Q: What surface of the target does this binder cover?

A: The target is a SnoaL-like domain-containing protein, and the 70-residue helical minibinder lies across its strands and neighbouring loops. None of these binders has been made or assayed; structures and outcomes alike are computed.

Q: The target sequence is: MTERTSAHEQVAGWVERYQAAWTSNRPEDIRALFTPEARYETRPGDPSPWLGHDGIVEGWLEARDEPADWTFTWELLGADGDTAFVQGVTTYLGDRPTYDNLWVIRFDGEGRASSFTEWFMERT

The starting binder, our initial reference, is: SEEARIRAELEELVREIEPYDPAAAAVFAHLIRRSPPEFLEILAEFMRLYLRKLRENPTYLAPRERARAR

In silico complex, binder last:
């Protein structure tokens, strides 16, 4: 009970802040999600990850969404030590696809991600 | 058991994904071992979608597209 509840609270806090950064696209908000040397991948074994605060901010801003264009829902699939596995769904306005997501988040013990995999797949 | 059945199905999906994307297969194998039983069907649905994408376009692993993914 307590371990899953604590993992859910940690994830909920981080995902809320992720969504706030997704809305604001402010570099400060983006950096706050990650450790200074964090690794951001968009699939397992990503050959071109965004690395560190500068790499993550640069990649994020190049790929950014407009604040009102999306909604996100999620569930915690499980946790193992400092790593959480999250299933999510991103829905966009208009005729853009819906995306199924598997997020893998490794936390640093202070609520920041040291490694993040945002593995999205277009739902057809 | 129902759990054992779904786990066996998931292991087969890992084997089918592995030729296309060995790194993803390894992550999925890890997730199967760590996920609570109630999320295994959701994981299977995700893995079936991924395998379908790989079969339809083996180059699906190309660099991610900016602004279209999230």
């Amino acid at each position: 009970m307590t371990e899953r509840t604590s993992a859910h609270e940690q994830v909920a806090g981080w995902v809320e802040r992720y969504q706030a950064a997704w809305t604001s696209n402010r570099p400060e908000d983006i950096r706050a999600l990650f450790t200074p040397e964090a690794r951001y991948e968009t699939r397992p074994g990503d050959p071109s990850p965004w690395l560190g605060h500068d790499g993550i901010v640069e990649g994020w801003l190049e790929a950014r969404d407009e604040p009102a264009d999306w909604t996100f829902t999620w569930e915690l699939l499980g946790a193992d030590g400092d790593t959480a596995f999250v299933q999510g769904v991103t829905t966009y306005l208009g005729d853009r696809p819906t995306y199924d997501n598997l997020w893998v988040i490794r936390f640093d013990g202070e609520g920041r991600a040291s490694s993040f995999t945002e593995w999205f797949m277009e739902r057809t | 058991s129902e759990e054992a059945r779904i786990r066996a199905e998931l292991e087969e999906l890992v084997r089918e994904i592995e030729p296309y994307d060995p790194a993803a297969a390894a992550v999925f194998a890890h997730l199967i071992r760590r996920s609570p039983p109630e999320f295994l069907e959701i994981l299977a649905e995700f893995m079936r979608l991924y395998l379908r994408k790989l079969r339809e376009n083996p180059t699906y692993l190309a660099p991610r597209e900016r602004a279209r993914a999230r």

Would R66A, in the binder's fourth helix, be a gain or a loss for binding?

A: Neither one, as predicted, so the reference stays. R66 only grazes target E62, and alanine makes no lasting contact, so there seems little to lose.

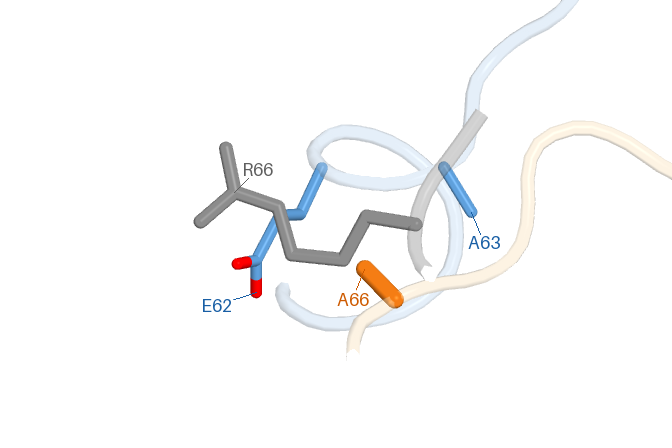
R66A is shown near target E62 and A63, with the old side chain gray, the new one orange and target residues blue. Each close-up shows one of several predicted models, with close polar atoms joined by dashes; some don't hold up in repeat predictions, and the text doesn't count them.

Q: Is complex formation favoured or disfavoured by Y50V, in helix 3?

A: Disfavoured, in the prediction. Y50 rests against target W119 and M121, whereas the valine variant cannot be placed reliably. A short, branched side chain probably cannot replace the ring's broad surface.

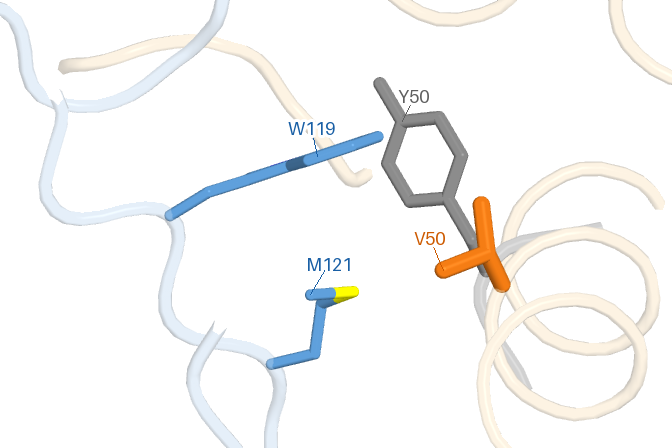
Y50V is shown with target W119 and M121.

Q: Does F46W, in the same helix, represent an improvement?

A: No; predicted binding is neither better nor worse, and F46 stays. Tryptophan keeps phenylalanine's contacts with target D100, N101, L102, W119 and M121 and adds F120. Binder L61 and R70 lose contacts, perhaps offsetting that addition.

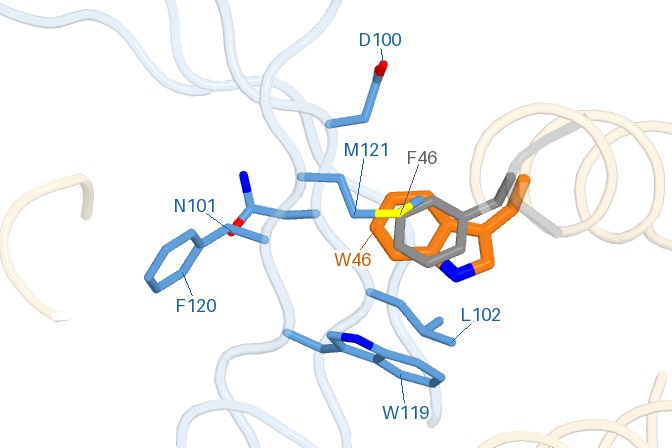
F46W is shown among target D100 to L102 and W119 to M121.

Q: Would Y50I be a gain or a loss?

A: A predicted loss. As with valine, no dependable pose emerges to replace tyrosine's fit against target W119 and M121. Hydrophobic character alone appears insufficient here.

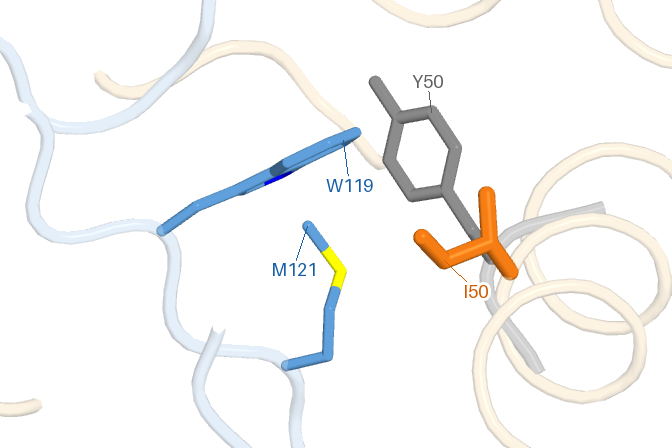
Y50I is shown with target W119 and M121.

Q: Does R34V, in helix 2, favour or disfavour the complex?

A: It strongly favours it in the prediction, and this variant becomes the reference. Arginine forms a salt bridge with target D80; valine instead nestles against G78, D80 and F85. Binder F28 also gains target L102, while binder L31 and S35 reach target L77. A compact nonpolar side chain may let the whole helix sit more snugly.

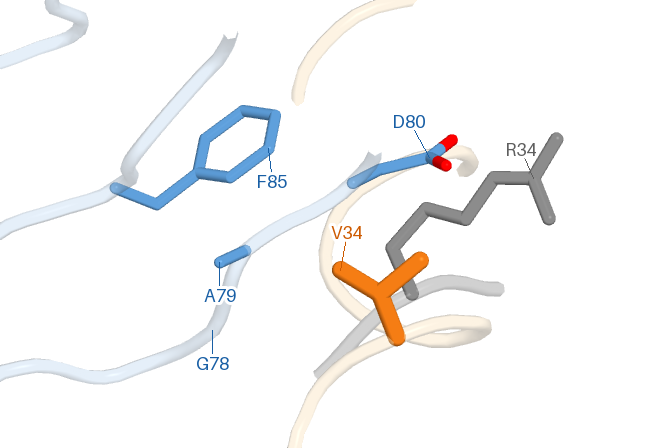
R34V is shown with target G78, A79, D80 and F85.

Q: Is F28Y, also in helix 2, an improvement?

A: No, a large predicted regression. F28 touches target L102 and W119, but tyrosine retains only W119. Binder L49, K53 and R66 lose contacts too, although binder D21 gains a salt bridge to target R43. The added hydroxyl probably suits this nonpolar patch poorly, since burying a polar group without a partner is costly.

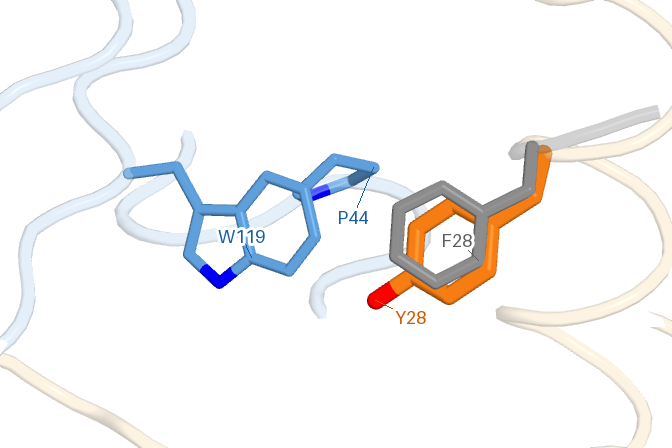
F28Y is shown with target P44 and W119, the old binder overlaid on the new pose.

Q: Would A24V, a turn earlier, be a gain or a loss?

A: A large computed loss. Alanine sits against target W119, and valine reaches P44 as well. The salt bridge from binder D21 appears again, but binder A23, F28 and L49 lose target P44, L102 and R123, respectively. The extra bulk may wedge the surfaces apart.

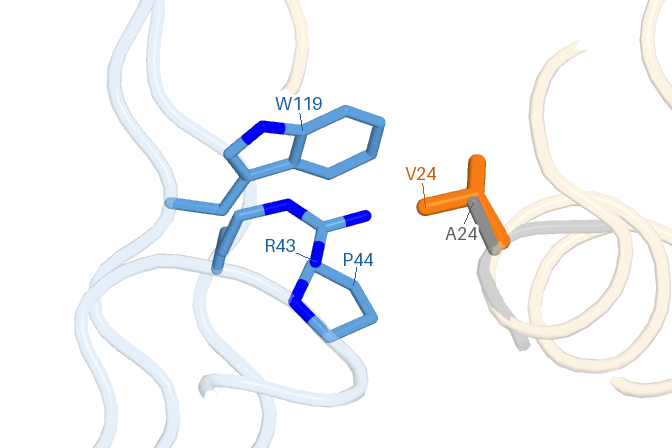
A24V is shown with target R43, P44 and W119.

Q: Is complex formation favoured or disfavoured by R70V, at the binder's tip?

A: Disfavoured, as modelled. Arginine forms salt bridges with target D65 and E118, hydrogen-bonds to Y18, touches W22 and makes backbone hydrogen bonds to T90 and Y92. Valine holds no stable contact, suggesting that this pose depends on arginine's reach and charge.

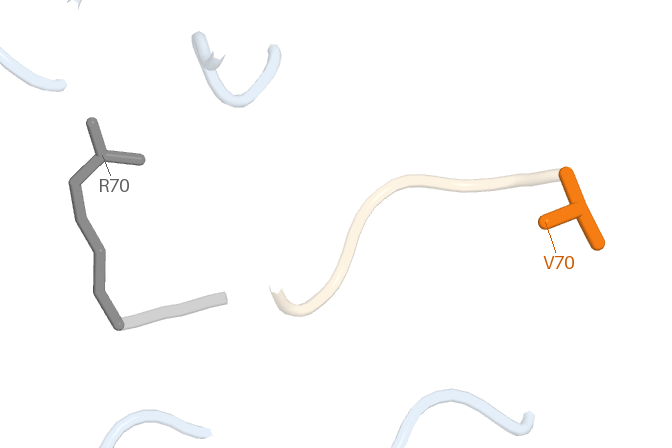
R70V is shown with the old binder overlaid on the new pose and no target residue near enough to draw.

Q: Does S35I, in the loop after helix 2, improve binding?

A: Yes, a predicted improvement, and it joins R34V in the reference. Serine's hydrogen bond to the backbone of target L77 gives way to nonpolar contact with that leucine, plausibly extending the hydrophobic interface. Elsewhere, binder K53 trades target T124 for M121, and binder H30 loses a contact with target D80.

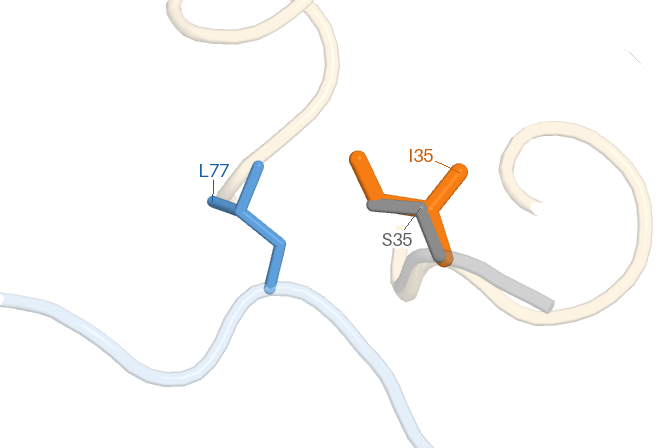
S35I is shown with target L77.

Q: Would A24R be a gain or a loss?

A: A large predicted loss. Arginine keeps alanine's contact with target W119 and adds P44 and R43, bringing positive charges together. Binder F28 loses target L102 and binder I42 loses target L77, though the binder's tail gains contacts. Crowding could explain both this and the valine result, with repulsion an added burden here.

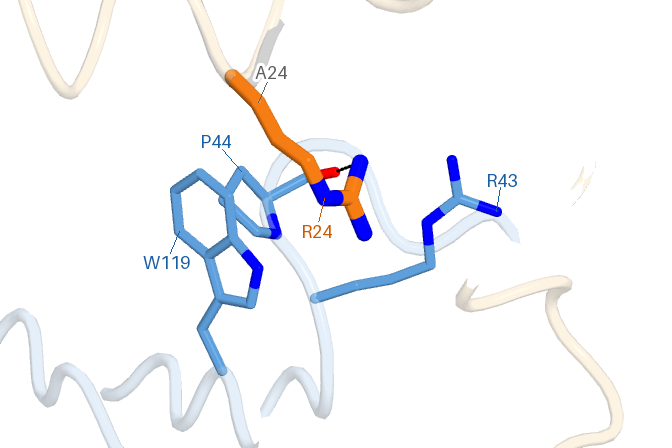
A24R is shown with target R43, P44 and W119.

Q: Is the complex favoured or disfavoured by L49D, in helix 3?

A: Neither; predicted formation is essentially unaffected. Leucine meets target D100, M121 and R123. Aspartate still leans on M121 but puts a negative charge near D100, and binder I42 loses target L77. The contacts do not explain why this is tolerated.

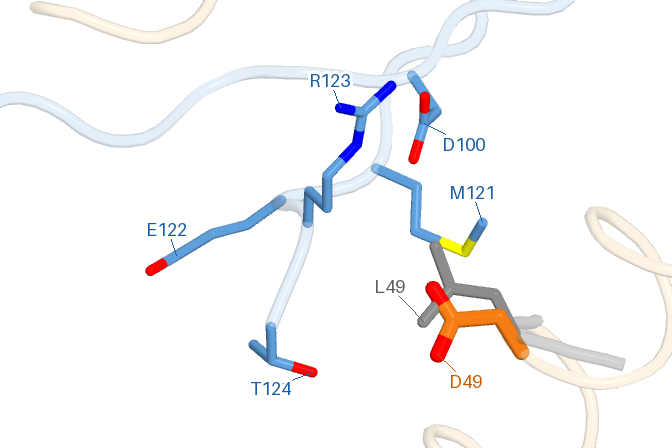
L49D is shown with target D100 and M121 to T124.

Q: Does L49H represent an improvement?

A: No; computed binding is about the same, so leucine stays. Of leucine's partners, histidine keeps only target M121. This round and the previous one suggest that the others contribute little at this position.

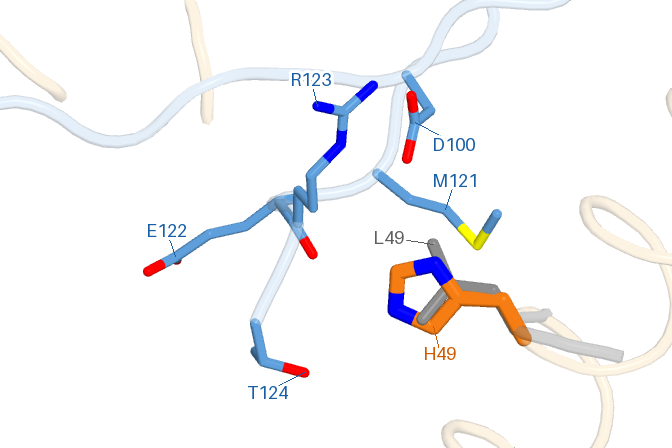
L49H is shown with target D100 and M121 to T124.

Q: Would A67R, in helix 4, be a gain or a loss?

A: Neither one is predicted, and A67 stays. Alanine has no persistent partner, while arginine reaches target W50 and A63. Added contact need not bring a benefit, perhaps because restraining a flexible side chain has its own cost.

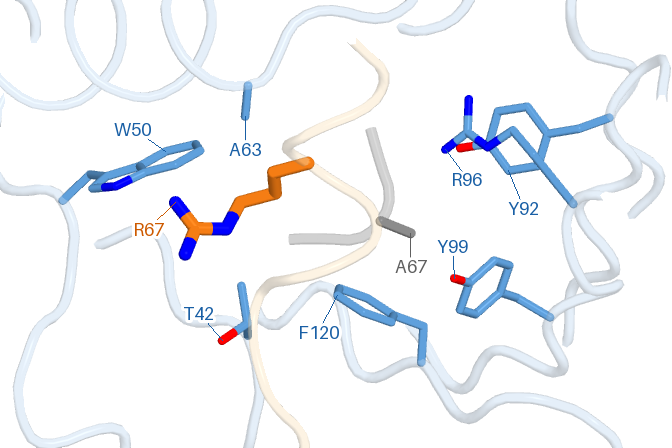
A67R is shown with target residues including W50, A63, Y99 and F120.

Q: Is complex formation favoured or disfavoured by A62S, in the loop before helix 4?

A: Favoured, by prediction, and the mutation enters the reference. Alanine merely brushes target R43, whereas serine touches and hydrogen-bonds to T42. The pose shifts: binder P63 meets target Y99 and F120, binder R64 meets target T42, and binder R66 leaves target W50. The small polar side chain may help anchor this arrangement.

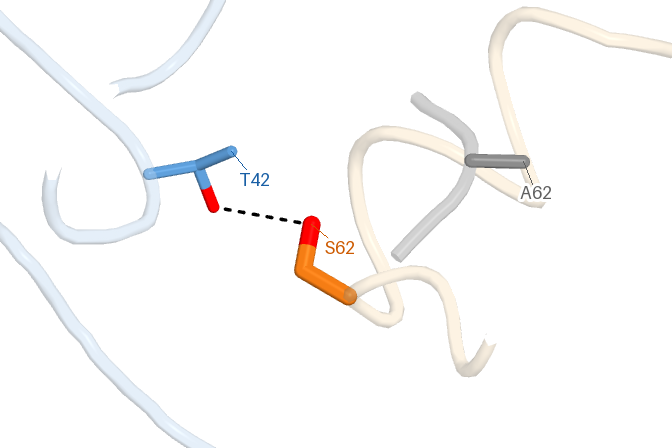
A62S is shown with target T42, the old binder overlaid on the new pose.

Q: Is A24S an improvement?

A: No; modelled binding is neither better nor worse, so alanine remains. Serine lies against target W119 just as alanine does. Binder F39 gains target R4, and binder V27 loses target F85. Set beside valine and arginine, this suggests that small size matters more here than polarity.

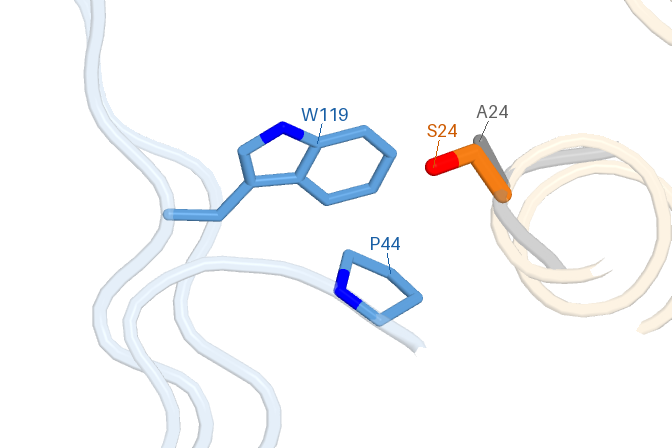
A24S is shown with target P44 and W119.

Q: Would Y60I, in the loop after helix 3, be a gain or a loss?

A: A predicted loss. Tyrosine hydrogen-bonds to target E122, which isoleucine's side chain cannot do, and no steady contact replaces it. Binder P63, E65 and R66 also lose interactions, so tyrosine may help position helix 4.

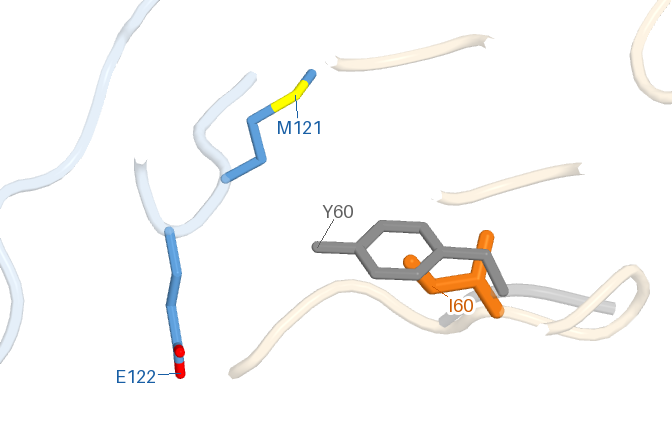
Y60I is shown with target M121 and E122.

Q: On the current reference, does F46W favour or disfavour the complex?

A: It disfavours it in the prediction. Tryptophan again adds target F120 to phenylalanine's contacts, but now binder L49 loses target D100. That alone is a weak explanation, given the tolerance at position 49. Still, a mutation that is neutral in one background can be costly in another.

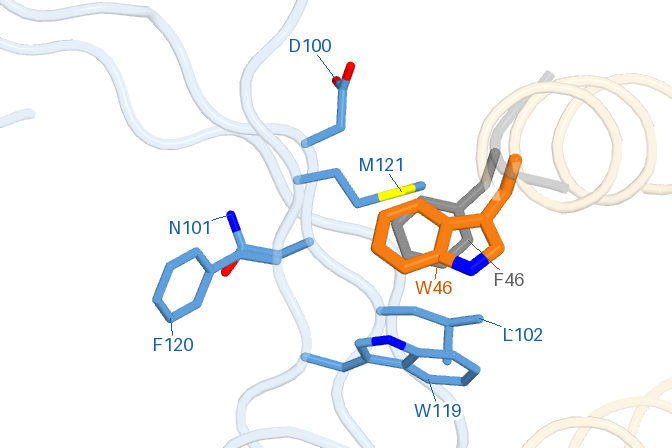
F46W is shown among target D100 to L102 and W119 to M121.

Q: Does F46L represent an improvement?

A: No; expected binding is about level, and phenylalanine stays. Leucine retains only target L102 and M121, while binder K53 loses target M121. Covering those nonpolar residues may be the main job of position 46.

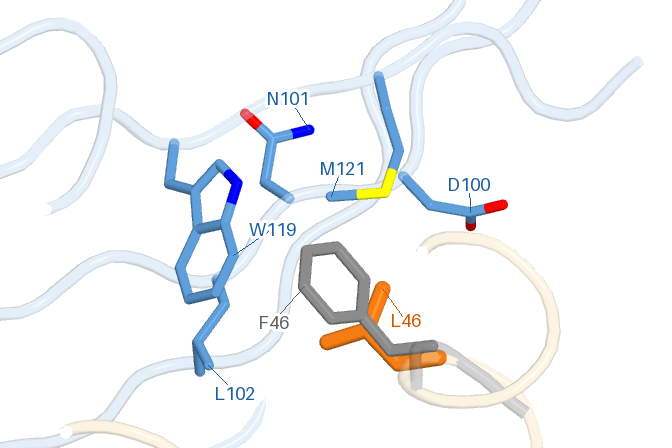
F46L is shown with target D100, N101, L102, W119 and M121.

Q: Would F39Y, early in helix 3, be a gain or a loss?

A: Neither one, as computed, so the reference is unchanged. Tyrosine keeps the ring's contacts with target E75 and L77, reaches R4 and hydrogen-bonds to E75; binder Y60 also gains target M121. The new hydrogen bond may simply replace one to water.

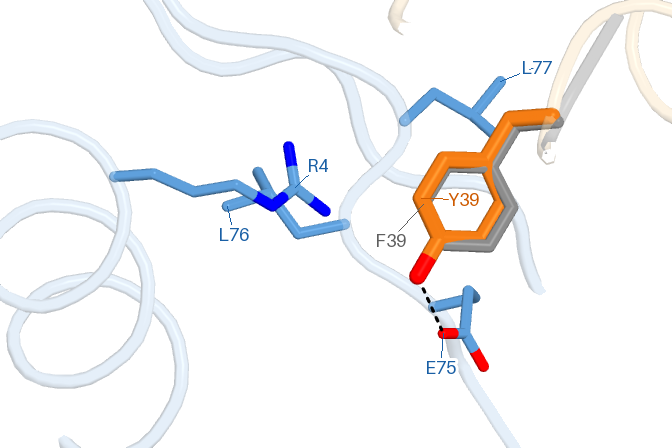
F39Y is shown with target R4, E75, L76 and L77.

Q: Which design ranks best overall?

A: The one carrying R34V, S35I and A62S. Its predicted binding is far better than the starting binder's, and its interface is modelled with confidence.

Its sequence is: SEEARIRAELEELVREIEPYDPAAAAVFAHLIRVIPPEFLEILAEFMRLYLRKLRENPTYLSPRERARAR

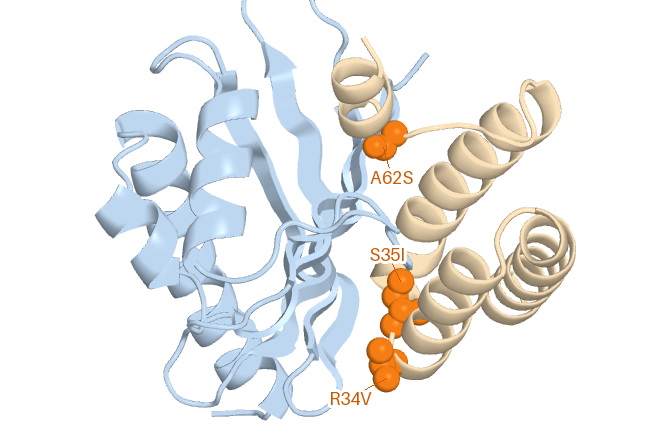
The whole complex is shown with the target pale blue, the binder pale orange and the side chains from R34V, S35I and A62S as orange spheres.

Q: What does this target want from a binder?

A: The predictions favour close nonpolar coverage of its strands. Binder L31, V34 and I35 cover the area around target L77 and F85, while binder F28, F46 and Y50 cover target L102, W119 and M121. On the binder, they favour phenylalanine at 28, phenylalanine or leucine at 46, tyrosine at 50 and a small residue, alanine or serine, at 24. Polar anchors complete the interface, with binder Y60 bonding to target E122 and binder S62 to target T42.

They argue against bulk at binder position 24, a ring hydroxyl at 28, valine or isoleucine at 50, isoleucine at 60 and, in the best design, tryptophan at 46. Arginine is preferred to valine at 70 in an earlier background, although it has no steady contact in the final model. Binder positions 39, 49, 66 and 67 accept the substitutions examined without predicted benefit, even where contacts are added.